Biochemist: The target is a PqqD family protein from Nocardiopsaceae, possibly just one domain: MRTGTPAADTHFVVTDEGAMLLNLATGKFFGLNPTAAAIWTGLAEGTEPAAIAAGLAPSFNVSEERLFADVRRLVETLRGHGLLTDAGDRT

The starting nanobody, numbered sequentially along its chain, is: QVQLVESGGGLVQAGGSLRLSCAASGRSISNYPVGWFRQAPGKERDIVAAISKNGEVLYYADSVKGRFTISRDNAKNTVYLQMNSLKPEDTAVYYCNAQVIDINTGSEFDSWGQGTQVTVSS

This is the structural model for those sequences.
């Protein structure tokens, strides 16, 4: 299952409270908490949501099922903000 | 609600320095990241630098690394861009920006400055 890739002109930087995504073309900043930052990193590497959940669940002391739901929800949110390409979009 | 005002621009000879200020009024920007952008006539707006709420540098454009320094003074509700070794290519209108969206909660702070002209002559 593929969720798309980071949109063009996106800059990611880790911060003390998680991470920041910068859209270099629009100047908008998007704040991510630590869980969202870790999920984003997996998505940017092309990791499938189930594998992201499995790999991160021990780190956040939550079930894989719960984290998988978080991954799916975040993917939809990121698409809504134009930060991920569509799953059917090969660009 | 919040007003961003850029200042410090002007005409300067190549090799010179300027310090731009981005002052906020209406409410504090101390809890938000701030970026500097520039736009030359007929060109698209480019991000120049960005700084976190805690004063950590988030970004410098390659064209300005080593010459420009972004900083902030939260007590003065102000963000600065120190521009050294200026080149004619740095000529542009410079804007500050505090647009941020918290992706997890949907909360956002969205504010733009009006711009200040920087002209670097050879």
């Amino acid at each position: 299952m593929r969720t798309g890739t980071p949109a063009a002109d996106t800059h990611f930087v880790v911060t003390d409270e998680g991470a920041m995504l910068l859209n270099l073309a629009t100047g908008k900043f998007f704040g991510l908490n630590p869980t969202a930052a870790a999920i984003w990193t997996g998505l940017a590497e092309g990791t499938e949501p189930a594998a992201i959940a499995a790999g991160l669940a021990p780190s956040f002391n939550v079930s894989e099922e719960r984290l998988f739901a978080d991954v799916r929800r975040l993917v939809e949110t990121l698409r809504g903000h134009g930060l991920l390409t569509d799953a059917g979009d090969r660009t | 609600q919040v007003q961003l005002v850029e200042s410090g621009g002007g005409l300067v000879q190549a090799g010179g320095s300027l310090r731009l200020s981005c002052a906020a009024s209406g409410r504090s920007i101390s809890n938000y990241p701030v970026g500097w952008f520039r736009q030359a006539p007929g060109k698209e707006r480019d991000i120049v630098a960005a700084i976190s709420k805690n004063g950590e540098v988030l970004y410098y454009a390659d064209s300005v690394k080593g010459r420009f320094t972004i900083s902030r003074d939260n007590a003065k509700n102000t963000v600065y861009l120190q521009m050294n070794s200026l080149k004619p290519e740095d000529t542009a209108v410079y804007y500050c920006n505090a647009q941020v969206i918290d992706i997890n909660t949907g909360s956002e702070f969205d504010s733009w400055g009006q711009g200040t002209q920087v002209t670097v002559s050879s």

How does it sit?

Structural biologist: Every structure and outcome here comes from prediction rather than experiment. CDR3 runs along a target strand, making backbone hydrogen bonds to target F29 and G31, while binder I103 reaches target L32, T77 and L78. Binder P33 in CDR1 rests against target M20 and F29. In CDR2, Y59 meets target H11, L22 and L24, K53 forms a salt bridge with target E17, and E56 lies near the like-charged target D16.

Biochemist: What does Y59L+D102N+N104Y do?

Structural biologist: It is predicted to impair binding severely. Y59 loses its ring, while CDR3 positions 102 and 104, which only graze target G31 and N33, also change. No reliable placement emerges, so the responsible replacement is unclear.

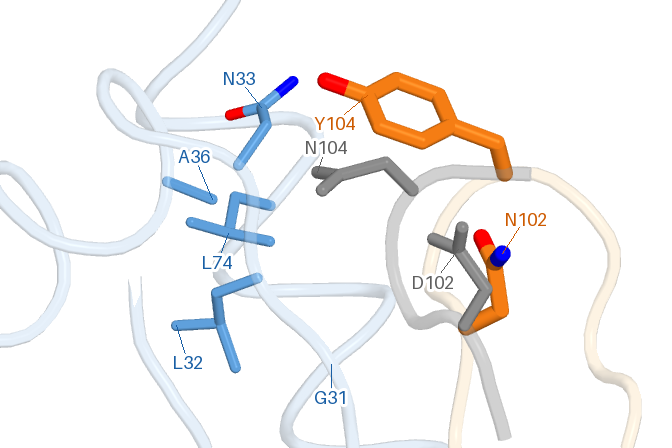
D102N and N104Y overlaid on the earlier pose near target G31 and N33, with old side chains gray, new ones orange and target residues blue. These views use one predicted model apiece and draw its polar contacts as dashes; only those that persist from model to model count as bonds in the text.

Biochemist: And G35P+D102R?

Structural biologist: That scores below the starting design, which remains our working design. G35 in CDR1 only brushes target F29, and the variant's pose is uncertain. Proline may strain the binder's backbone, but the charge reversal at 102 could also matter.

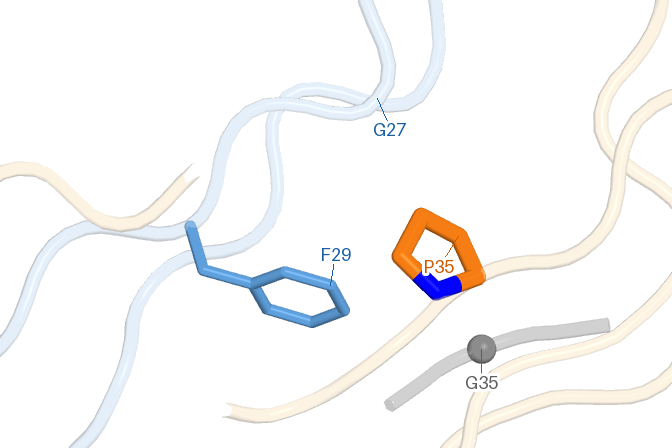
G35P beside target G27 and F29.

Biochemist: How about A50N+I101W?

Structural biologist: The calculation disfavors it. A50 in CDR2 lies against target F29, and I101 in CDR3 against target K28 and F30. Both grow, so crowding is plausible, though there is no dependable pose to confirm it.

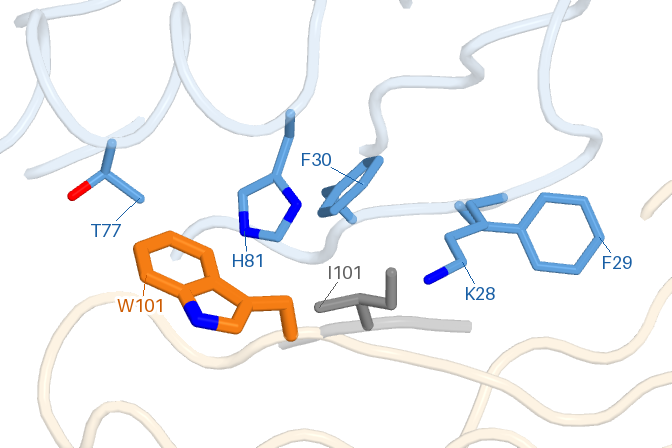
I101W near target K28, F30 and H81.

Biochemist: What about V34L?

Structural biologist: It is predicted to be tolerated, without advantage. Either side chain at this CDR1 position just skims target F29. Binder I101 picks up target H81, but we keep valine.

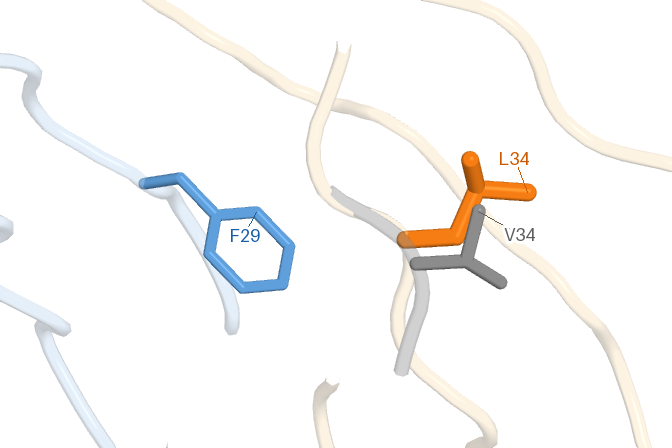
V34L near target F29.

Biochemist: And P33D+V100N?

Structural biologist: It scores about level and is not kept. D33 retains target F29, loses M20 and hydrogen-bonds to the G31 backbone. In CDR3, N100 lacks even valine's faint contacts. The binder shifts, giving up its links to target H11 and the E17 salt bridge while reaching G18 and A19, so the changes may offset each other.

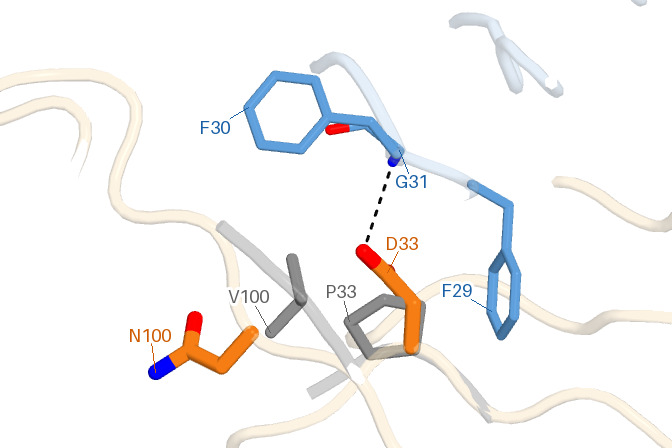
P33D+V100N near target F29 and G31, with the old binder overlaid on the new pose.

Biochemist: What happens with L58I?

Structural biologist: A predicted loss. L58 in CDR2 touches target V13, and its backbone hydrogen-bonds to target H11. Isoleucine leaves the placement uncertain. It is just as hydrophobic but branches nearer the backbone, suggesting that shape matters here.

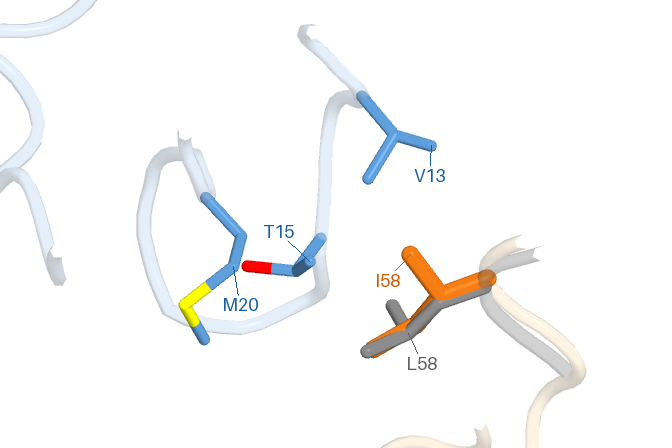
L58I beside target V13, T15 and M20.

Biochemist: And L58Q+I101V+D102G?

Structural biologist: This scores below the working design, with no trustworthy pose. It makes 58 polar, shortens the side chain against target F30 and loosens the CDR3 backbone. Any of these might contribute.

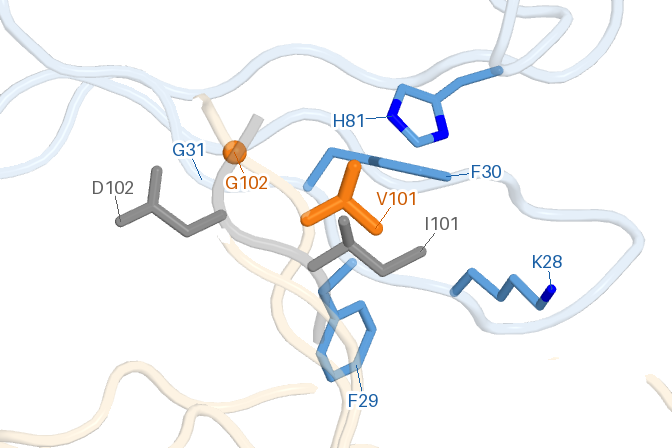
I101V and D102G overlaid on the earlier pose near target F30 and G31.

Biochemist: How does Y59R+D102E fare?

Structural biologist: It is predicted to be very damaging. The binder finds no settled position, and arginine plausibly suits target L22 and L24 poorly. Both designs lacking Y59 fall far behind, implicating the ring, although both also alter 102.

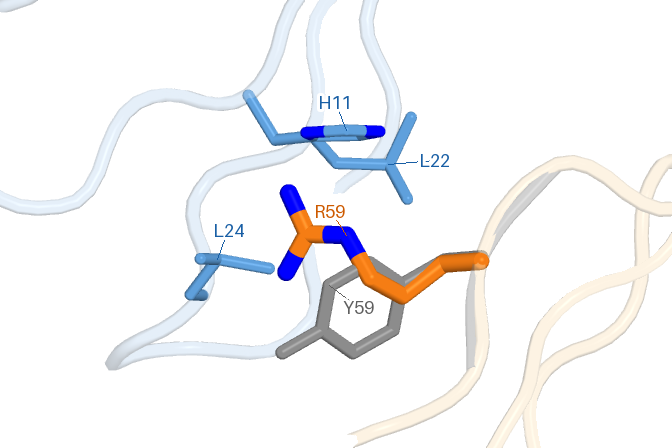
Y59R overlaid on the earlier pose near target H11, L22 and L24.

Biochemist: What about V34M?

Structural biologist: Predicted binding is essentially unchanged, and valine stays. Like leucine, methionine hardly reaches target F29, and binder I101 again gains target H81. This position seems peripheral.

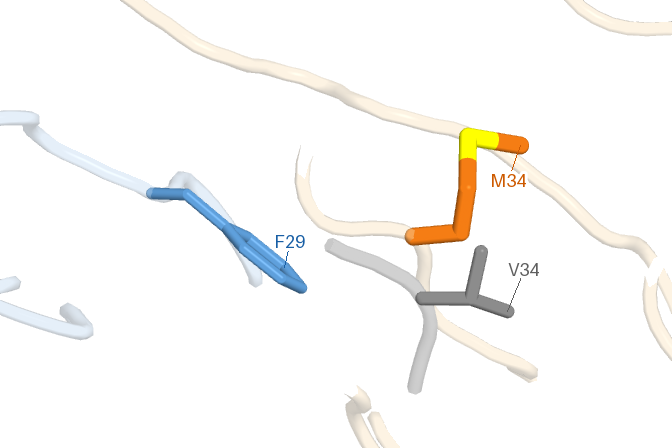
V34M near target F29.

Biochemist: And P33I+V100I?

Structural biologist: A large predicted gain, making this the working design. I33 covers target M20 and F29 as proline did, while I100 has no persistent contact. Binder E56 now meets target T15 and D16, but the E17 salt bridge and I101's backbone bond to target F29 disappear. These contacts don't readily explain the gain, and neither replacement is isolated.

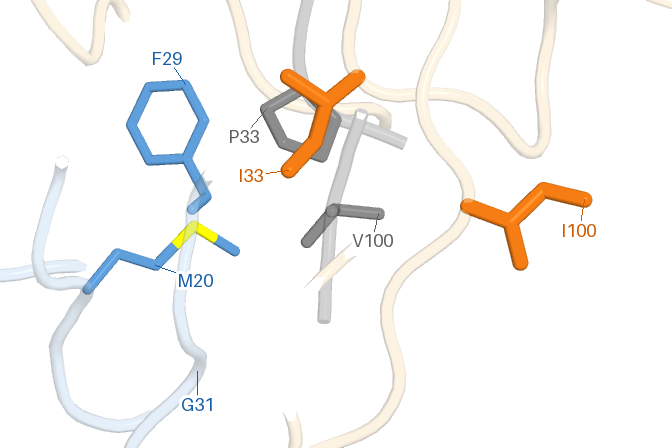
P33I+V100I near target M20, F29 and G31.

Biochemist: What does D102W do?

Structural biologist: It is predicted to improve binding and is carried forward. Where aspartate only grazed target G31, tryptophan lies against G31 and L32. Glycine leaves the strand's backbone exposed, which probably suits a broad, flat ring. Elsewhere, contacts form with target F12, M20 and K28, while some with G27, T15 and D16 fade.

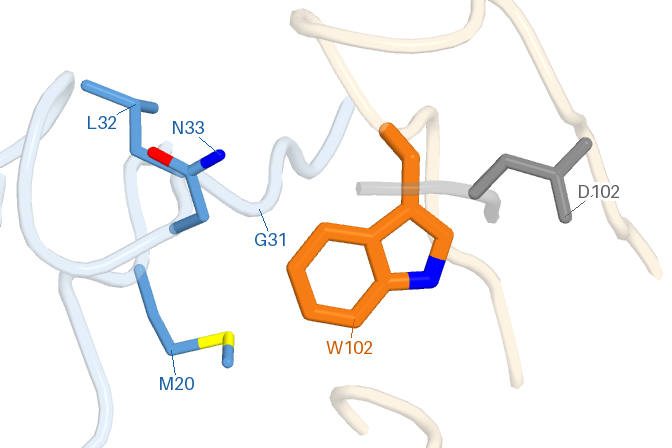
D102W beside target G31, L32 and N33.

Biochemist: And I103F?

Structural biologist: It scores far below the working design. Isoleucine sits among target F30, L32, T77 and H81. Phenylalanine keeps those and the backbone bond to target G31, adding L74, L78 and L83. The contacts don't explain the loss; perhaps the ring is too bulky for this pocket beside the helix.

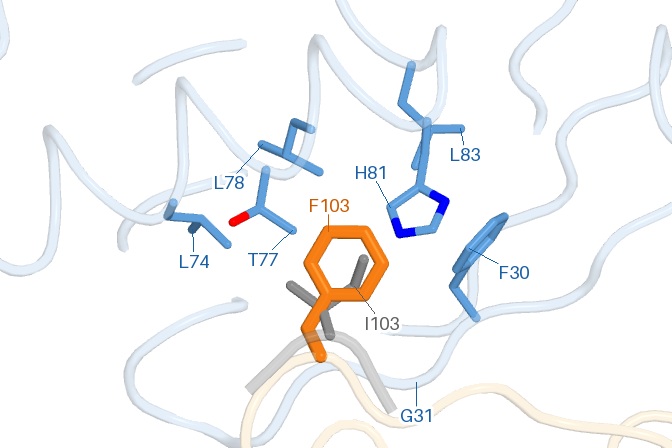
I103F among target F30, L74, T77, L78 and H81.

Biochemist: How about S52D?

Structural biologist: The calculation strongly disfavors it. Serine in CDR2 touches target M20, whereas aspartate finds no stable partner. Binder K53 also loses target M20, though contacts with G27 and H11 return. Negative charge may be unwelcome beside that methionine and the acidic loop carrying target D16 and E17.

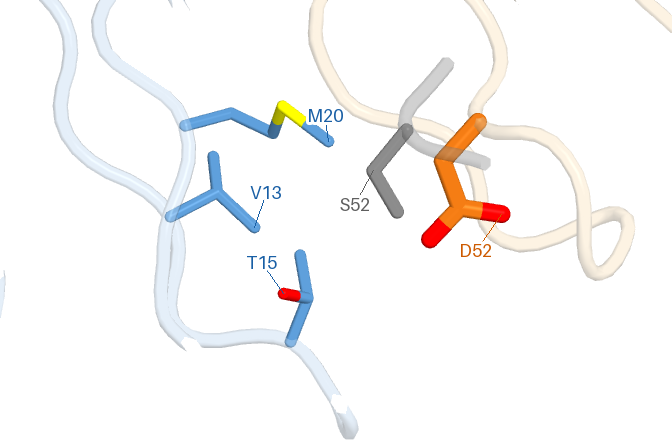
S52D near target V13, T15 and M20.

Biochemist: What about Q99E?

Structural biologist: A large predicted loss. Q99 in CDR3 lies along target K28 and F29 and hydrogen-bonds to the backbone of G27 and F29. Glutamate has a similar shape, but its side chain cannot donate hydrogen bonds, which may be why no clear pose remains.

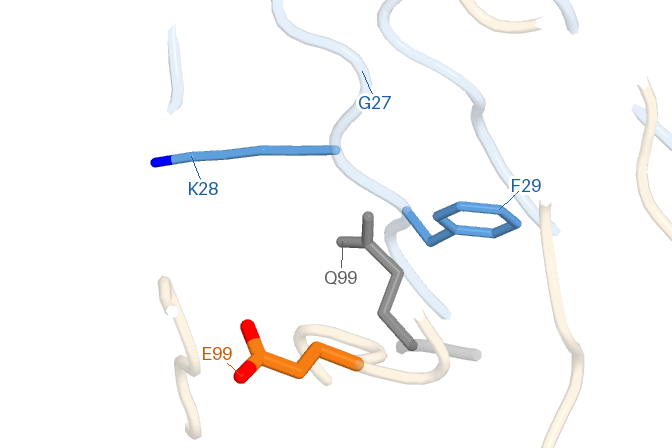
Q99E beside target G27, K28 and F29.

Biochemist: And Q99L?

Structural biologist: It is predicted to impair binding sharply, again leaving the placement unresolved. Leucine is uncharged, so charge alone cannot explain both results. The missing amide is the likely common cause.

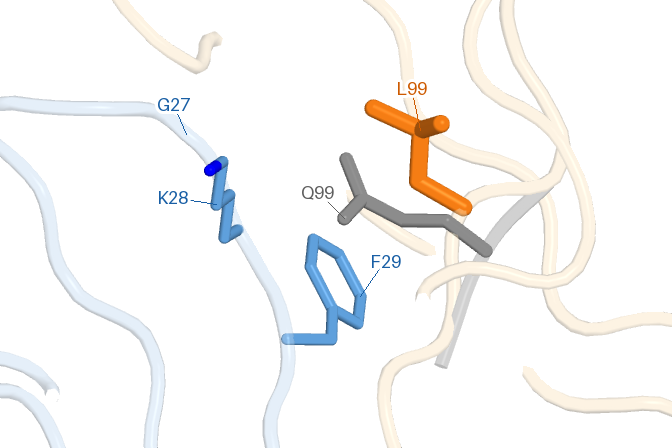
Q99L beside target G27, K28 and F29.

Biochemist: What does I33P+S52N+E56R give?

Structural biologist: It is predicted to be advantageous and becomes the working design. The restored proline keeps target M20 and F29. N52 trades M20 for a faint touch on target T15, and R56, like the glutamate before it, only skims target V14. Binder F37 regains target G27, L58 bonds to H11 again, and I103 reaches L74, while a few other contacts lapse. Positive charge near the acidic loop may help, but no replacement can be credited individually.

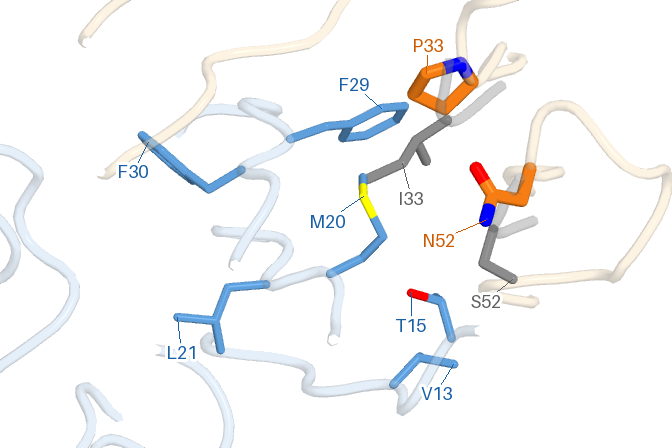
I33P and S52N near target T15, M20 and F29.

Biochemist: Which design is best overall?

Structural biologist: That one, carrying S52N+E56R+V100I+D102W relative to the start. It scores far above the starting design, with a confidently predicted interface: QVQLVESGGGLVQAGGSLRLSCAASGRSISNYPVGWFRQAPGKERDIVAAINKNGRVLYYADSVKGRFTISRDNAKNTVYLQMNSLKPEDTAVYYCNAQIIWINTGSEFDSWGQGTQVTVSS

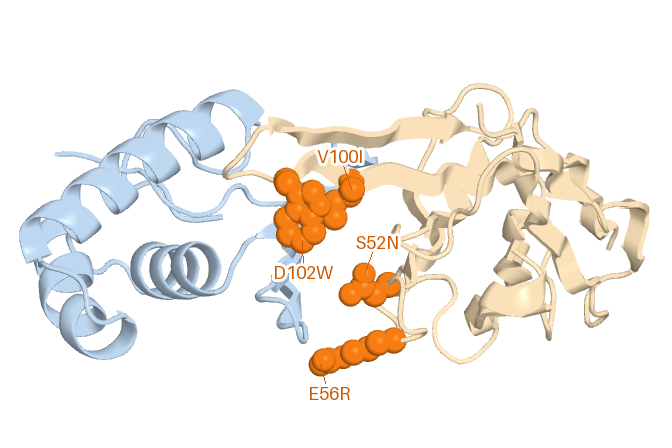
The final complex, target pale blue and binder pale orange, with side chains that differ from the start as orange spheres.

Biochemist: So what does this target want?

Structural biologist: The predictions favor a CDR3 paired with the backbone of target F29 and G31. They favor glutamine's amide at binder 99, tryptophan at 102 over target G31 and L32, and isoleucine at 103 in the helix-side pocket. Isoleucines at 100 and 101 belong to the best design, though neither is tested alone.

In CDR2 they favor leucine at 58 against target V13 and probably tyrosine at 59 against target L22 and L24. Proline or isoleucine at 33 covers target M20 and F29, while 34 tolerates larger hydrophobic residues. Neutral 52 with positive 56 appears compatible with the acidic loop. They argue against aspartate at 52, isoleucine at 58, losing the amide at 99, and phenylalanine at 103, however much extra surface it touches.